Client: How does a small helical binder grip a sheet where exposed aromatic rings lie among charged and polar side chains, with a tryptophan on a neighbouring loop? My target is a phage tail protein from Selenomonas.

Target sequence: MDTWTTYEDACKHVGEMMETLKERLEYVSKPLEQMECLYAKGVTKVCRPDAAGRKKRCRVGMKYQWKTELSTADAEQIWGAFQRFFAETPFSNIERMENNEELGRYTFTAVDAIGDEISCNIYLPNEWNIPQICLTAFVASRYRAADDTEAS

Starting minibinder: MLSEKEKLQIMADNLKQILKDSDLSPDSEISVYYDPEKKEFIAKISKDGKVVSIKSAKDQKELLEKLEQ

Predicted structure:
């Protein structure tokens, strides 16, 4: 069921999902297809040891960003693609945060049971936004493969 | 009709949210505000309770570009 038991495995699988989702969004959205996508991965964050003082858990974020202008119709199309992409995945908690859409800001999230999150944030062109779309993932904290062995 | 003060507050809030949404260091604290005396947007980024970056600019795009460098 879940092959993401270590930090390294989770980074690999979430990274692969992010790349596939990026390609799917570019396929359905001309503004994304025609714009260079910028990739970044954050520094690995080492969390404090567990309550027993053993093993350190790690987490990291990563993103794809398109500095392009989208319409409301583009945002709705991307929402549809986002929903379809996660429909048959472990990311079963799929939500759309509607409270900022009157400000031209769209937020879609998909979260799995362990807390891995992939989100899509869209900022439409208006006088107070910087137009862009950002696809971001946060890998929930896990032990590294080296630390997932016998507790000392 | 929005006043200039209200528009500037919305601009600062939107920039803060852009930085939070794209921030790959999820433990960072981000504050963005407009200083009416300097006529600048100011972004302050803190980690573990310590300020690690302060940047300012006259508009949102310039400030975001400074923070992305």
């Amino acid at each position: 069921m879940d092959t993401w038991t270590t930090y390294e495995d989770a980074c690999k699988h979430v990274g692969e999902m992010m790349e596939t989702l990026k390609e799917r969004l570019e396929y359905v959205s001309k503004p994304l297809e025609q714009m260079e996508c910028l990739y970044a991965k954050g520094v690995t964050k080492v969390c404090r040891p567990d309550a027993a003082g053993r093993k350190k858990r790690c987490r990291v974020g990563m993103k794809y960003q398109w500095k392009t202008e989208l319409s409301t119709a583009d945002a709705e199309q991307i929402w549809g693609a986002f929903q379809r992409f996660f429909a048959e995945t472990p990311f079963s908690n799929i939500e759309r945060m509607e409270n900022n859409e009157e400000l031209g800001r769209y937020t879609f999230t998909a979260v799995d049971a362990i807390g891995d999150e992939i989100s899509c944030n869209i900022y439409l062109p208006n006088e107070w936004n910087i137009p862009q779309i950002c696809l971001t993932a946060f890998v929930a904290s896990r032990y590294r493969a080296a630390d997932d062995t016998e507790a000392s | 009709m929005l006043s200039e003060k209200e528009k500037l507050q919305i601009m600062a809030d939107n920039l803060k949210q852009i930085l939070k949404d794209s921030d790959l260091s999820p433990d960072s604290e981000i504050s963005v505000y407009y200083d009416p005396e300097k006529k600048e947007f100011i972004a302050k980024i803190s980690k573990d309770g310590k300020v690690v970056s302060i940047k300012s600019a006259k508009d949102q795009k310039e400030l975001l570009e400074k923070l992305e460098q």

Consultant: It has to cover nonpolar surface while giving buried polar groups partners. All structures and binding effects here come from computation, not measurement. Each step mutates the incumbent, the best design so far. Mutated residues are the binder's, and their contact partners are the target's.

Client: Q60, in helix 2, hydrogen-bonds to the backbone of target W128 and rests against I130. How does Q60→F change predicted affinity?

Consultant: Predicted affinity falls, and no reliable pose emerges. Phenylalanine cannot make that hydrogen bond, which may explain the loss.

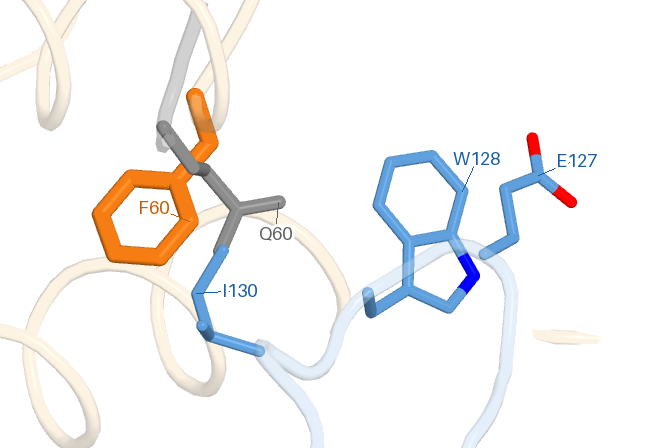
Q60→F near target E127, W128 and I130, with the old side chain gray, the new one orange and target residues blue. Only one of the repeated predictions is pictured each time, with dashes for its possible hydrogen bonds; some don't hold up in repeat predictions, and the text doesn't count them.

Client: I18, in helix 1, touches Y123 and I130, and its backbone hydrogen-bonds to Y123. What should I18→Q do to complex formation?

Consultant: It is predicted to change little, so the incumbent stays. Glutamine touches both residues and bonds to the I130 backbone, perhaps offsetting contacts lost by binder M11, N14 and Q17.

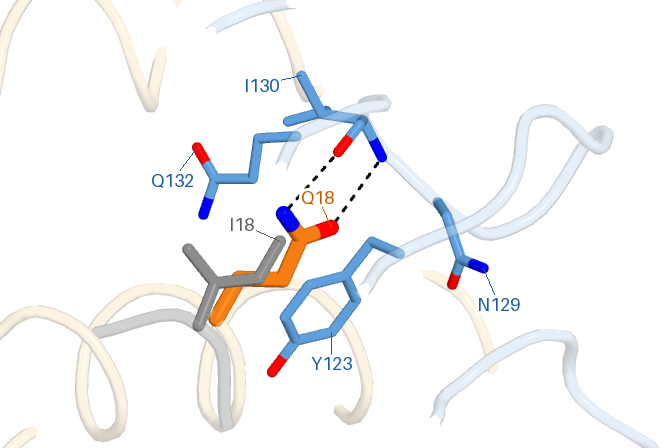
I18→Q beside target Y123, N129, I130 and Q132.

Client: D21, in helix 1, touches N121 and hydrogen-bonds to Y123 and, through its backbone, T136. Is binding worse or better with D21→Y?

Consultant: Worse, by prediction, with no dependable pose. A bulky ring probably fits poorly where the carboxylate accepts a hydrogen bond.

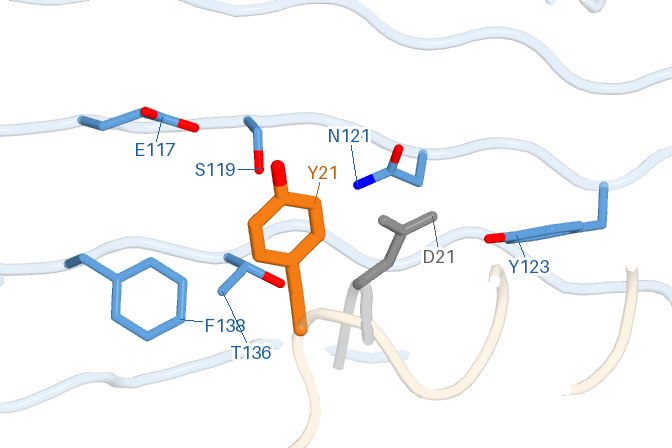
D21→Y laid onto the earlier pose, near target N121, Y123 and T136.

Client: M11, in helix 1, lies against W128. After M11→E, does the binder hold on more or less avidly?

Consultant: Less avidly, the prediction suggests, and its placement is uncertain. A carboxylate is probably a poor partner for the electron-rich indole ring.

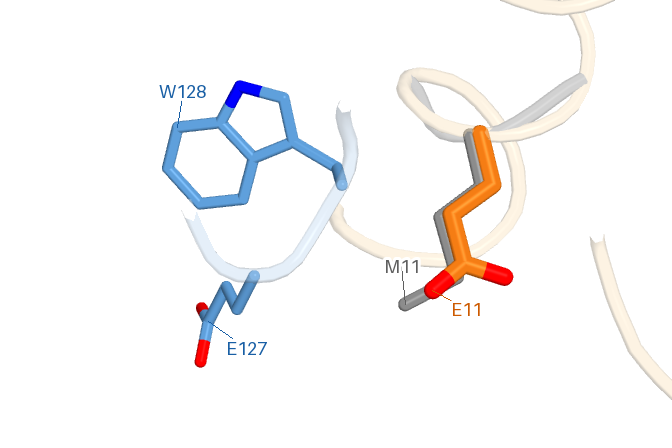
M11→E overlaid on the earlier pose, beside target E127 and W128.

Client: L15, in helix 1, grazes I130, while D21 meets N121, Y123 and T136. Is L15→E/D21→P predicted to bind more strongly?

Consultant: No, predicted binding is far weaker, without a credible pose. Proline may distort the helix and glutamate may disturb its packing, but their effects cannot be separated.

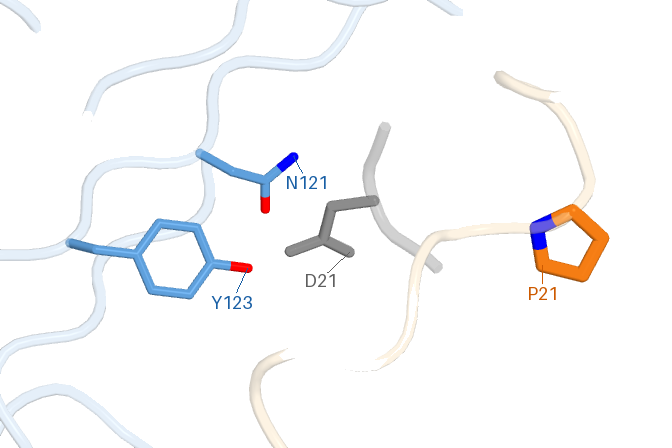
D21→P laid onto the earlier pose, beside target N121 and Y123.

Client: N14, in helix 1, touches W128 and hydrogen-bonds to its backbone, R105 and N129. What happens to affinity with N14→G?

Consultant: Predicted affinity rises sharply, making this the incumbent. Glycine only brushes R105 and Y123, but binder K7 now meets W128, and binder I10 reaches L103 and R105, although binder Q17 and D27 lose contacts. Removing the side chain plausibly lets the helix settle closer, outweighing the lost hydrogen bonds.

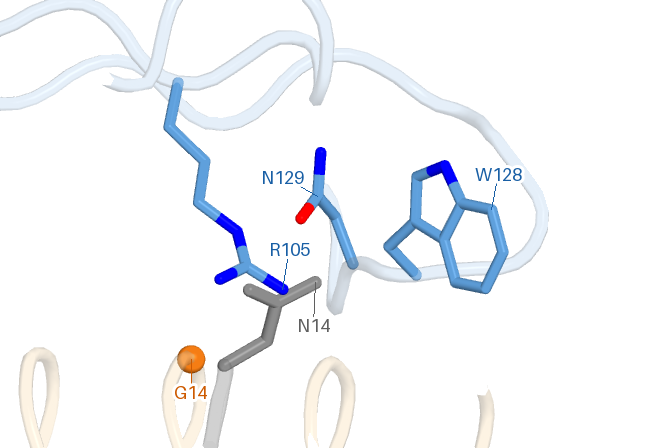
N14→G near target R105, W128 and N129.

Client: In this incumbent, Q60 still bonds to the W128 backbone and touches I130. How should Q60→F affect complex formation now?

Consultant: It is predicted to be strongly disfavoured, with no trustworthy pose. Again, the target's backbone seems to need a polar partner.

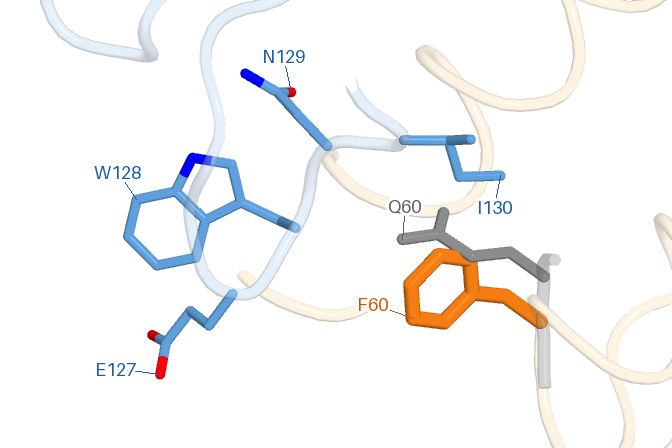
Q60→F beside target E127, W128, N129 and I130.

Client: G14 skims R105 and Y123, and D27, in a binder loop, forms a salt bridge with K45. Is binding worse or better with G14→S/D27→Y?

Consultant: Much worse in the prediction, which finds no settled pose. Serine may crowd the helix's approach, and tyrosine cannot keep the salt bridge. Either could be responsible.

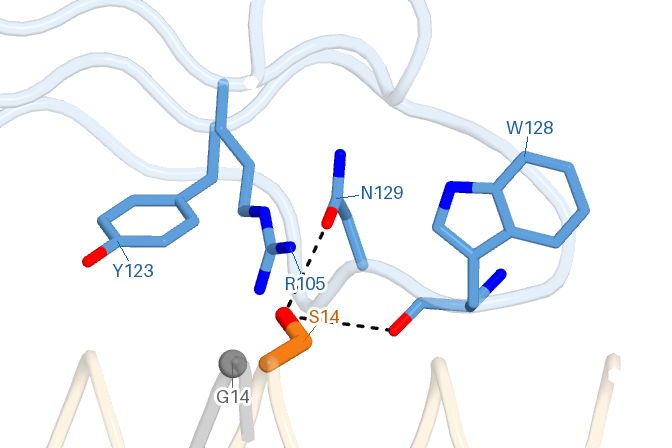
G14→S near target R105, Y123, W128 and N129.

Client: With G14→D alone, at that light contact with R105 and Y123, is binding more or less avid?

Consultant: Far less avid, as modelled, and no convincing pose remains. Aspartate could in principle pair with R105, so space probably matters more here than charge.

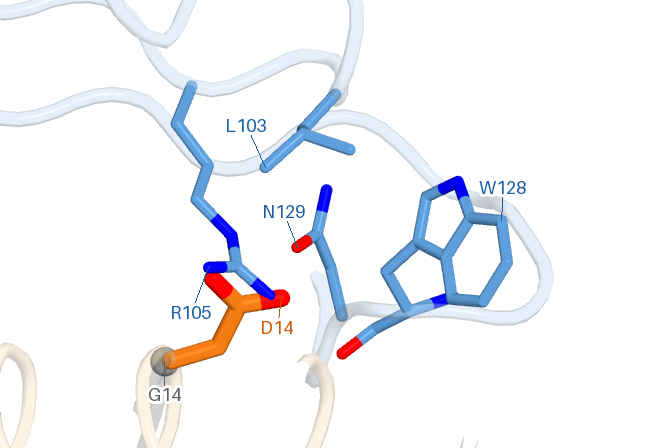
G14→D overlaid on the earlier pose, near target L103, R105, W128 and N129.

Client: D21 now hydrogen-bonds only to N121. Is the D21→E variant predicted to bind more strongly?

Consultant: Yes, predicted binding strengthens, and it becomes the incumbent. Glutamate touches and hydrogen-bonds to both N121 and Y123. Its extra methylene likely supplies reach while preserving the carboxylate that tyrosine and proline lack.

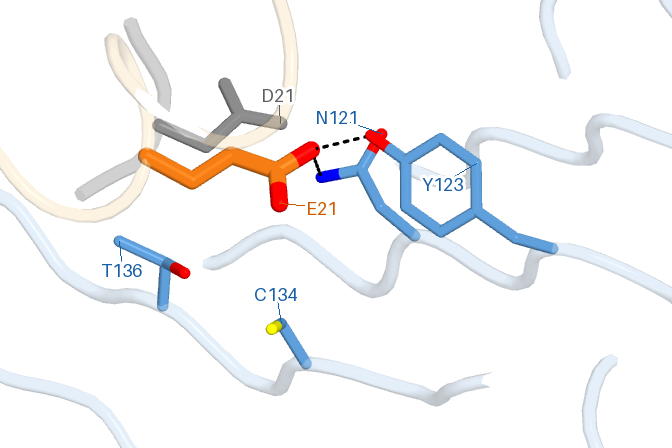
D21→E beside target N121, Y123, C134 and T136.

Client: Loop residue L24 nestles among A40, K41, G61, M62, K63 and F138, bonding backbone to backbone with G61. How does L24→I change affinity?

Consultant: Predicted affinity drops steeply. Isoleucine keeps most contacts, trading F138 for G42, while binder Q17 loses its bond to N121. Branching nearer the backbone may shift the binder, though these contacts hardly explain so large a loss.

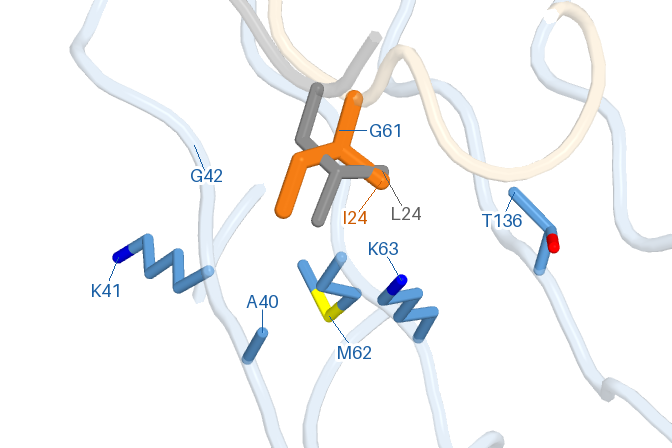
L24→I among target A40, K41, G42, G61, M62 and K63.

Client: I18 now lies against Y123 and Q132. What is the outlook for complex formation with I18→Q?

Consultant: It is predicted to be heavily disfavoured. Glutamine keeps Y123 and bonds to Q132, but binder Q17 loses its hold on N121 and Y123. A mutation tolerated earlier may become costly once the helix sits differently.

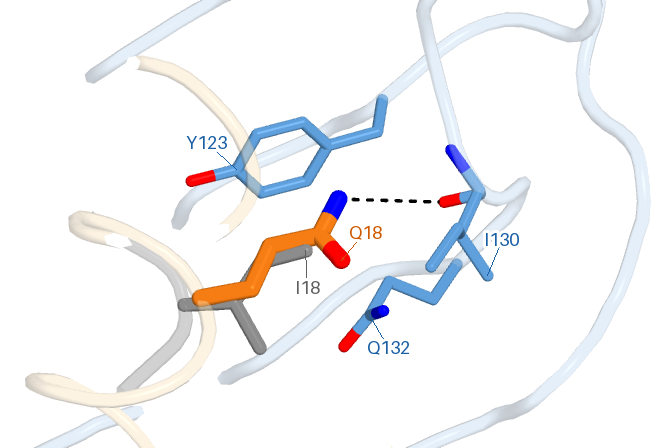
I18→Q near target Y123, I130 and Q132.

Client: Is binding worse or better with I18→Y, at the same contact with Y123 and Q132?

Consultant: Far worse, as computed. Tyrosine leaves Y123 and meets K67, I130 and Q132, while binder Q17 and E21 lose hydrogen bonds. The larger ring probably displaces the helix.

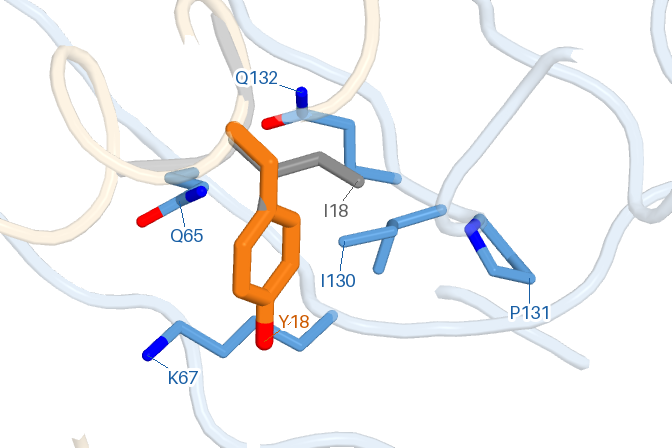
I18→Y with the old binder laid onto the new pose, near target K67, I130 and Q132.

Client: Loop residue S25 hydrogen-bonds to the V43 backbone. After S25→M, is binding more or less avid?

Consultant: Much less avid, the modelling suggests. Methionine touches V43 without that bond, and binder L24 loses F138. The serine hydroxyl likely helps position the loop.

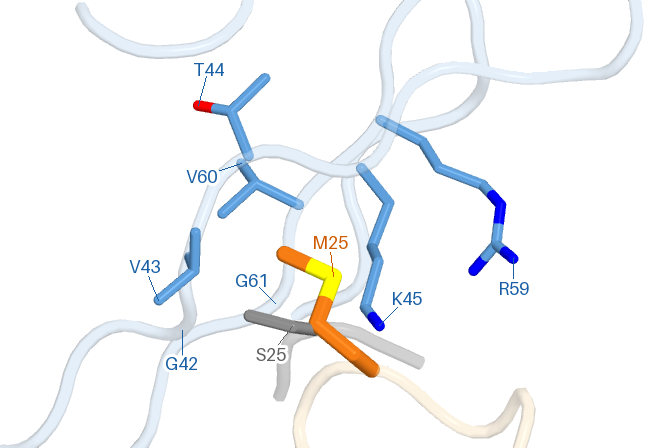
S25→M near target G42, V43, K45 and R59.

Client: Is S25→E, at that same bond to V43, predicted to bind more strongly?

Consultant: No, it is expected to bind more weakly. Glutamate keeps a bond to the V43 backbone and touches G42 and V43, but binder L24 again loses F138. Retaining the bond may explain why it costs less than methionine.

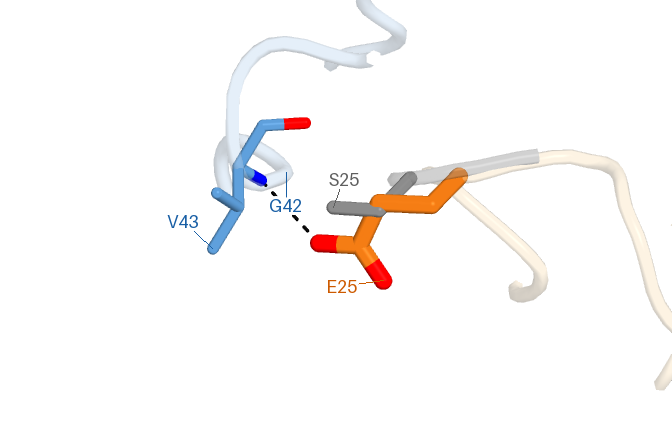
S25→E beside target G42 and V43.

Client: L24 sits in its niche around A40, G61, M62 and F138. What does L24→E do to affinity?

Consultant: Predicted affinity falls sharply. Glutamate finds no lasting contact, and binder S25 and P26 lose their hydrogen bonds, with P26 trading F138 for V60. The cost of burying a charge probably dislodges the loop.

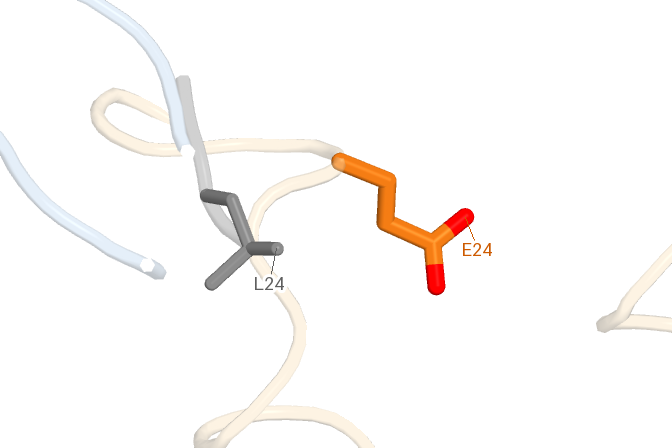
L24→E with the old binder laid onto the new pose and no target residue close enough to draw.

Client: Loop residue P26 touches R59 and F138, and its backbone bonds to R59. How should P26→G affect complex formation?

Consultant: It is predicted to be essentially unaffected, so the incumbent stays. Glycine only grazes those partners. Binder L24 trades F138 for G42, and binder S25 bonds to R59 instead of V43, which may compensate.

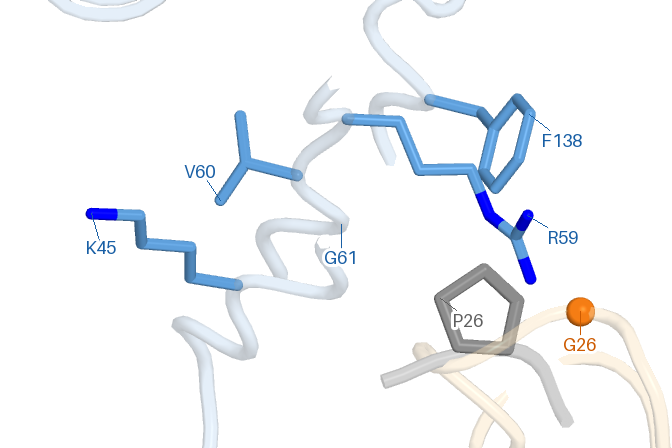
P26→G near target K45, R59 and F138.

Client: M11 rests on W128, and P26 on R59 and F138. Is binding worse or better with M11→R/P26→R?

Consultant: Better, by prediction, and both are kept. R11 still lies against W128. R26 keeps F138 and the backbone bond to R59, and adds a salt bridge with E117. Binder L24 trades F138 for G42, and binder S25 gains a backbone bond to R59. The salt bridge may help, as may a cation beside the indole, but neither mutation is tested alone.

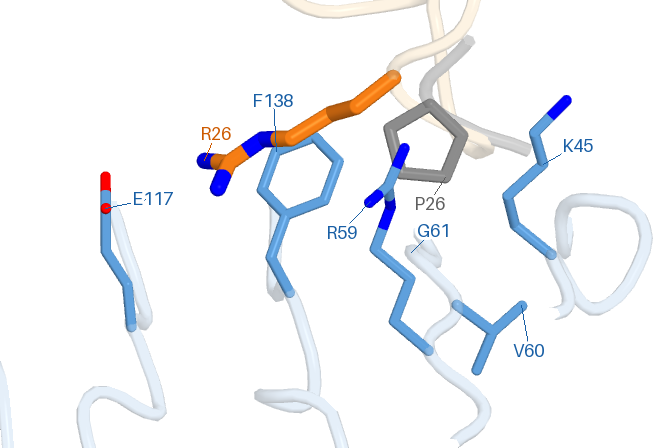
P26→R near target R59, E117 and F138.

Client: Which design comes out best overall?

Consultant: The one carrying M11→R/N14→G/D21→E/P26→R, predicted to bind far better than the start, with a confidently modelled interface.

Its sequence: MLSEKEKLQIRADGLKQILKESDLSRDSEISVYYDPEKKEFIAKISKDGKVVSIKSAKDQKELLEKLEQ

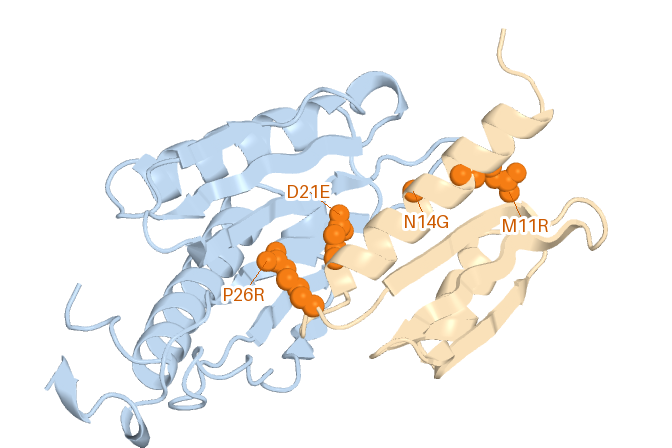
The final complex, with the target pale blue, the binder pale orange and side chains that differ from the start as orange spheres.

Client: So what does this target want from a binder?

Consultant: In helix 1, the predictions favour glycine at 14, isoleucine at 18 against target Y123, and glutamate at 21, which joins binder Q17 in bonding to target N121 and Y123. Methionine or arginine at 11 suits target W128.

In the loop, they favour leucine at 24 beside target G61 and serine at 25 beside target V43. Position 26 looks more tolerant, and arginine there reaches target E117. In helix 2, glutamine at 60 is preferred to phenylalanine, although the final model shows it touching only target I130.

They argue against acids at 11, 14, 24 and 25, aromatic rings at 18, 21 and 60, and methionine at 25. Even modest swaps, such as isoleucine at 24 or glutamine at 18 in the improved helix, are predicted to cost much binding strength.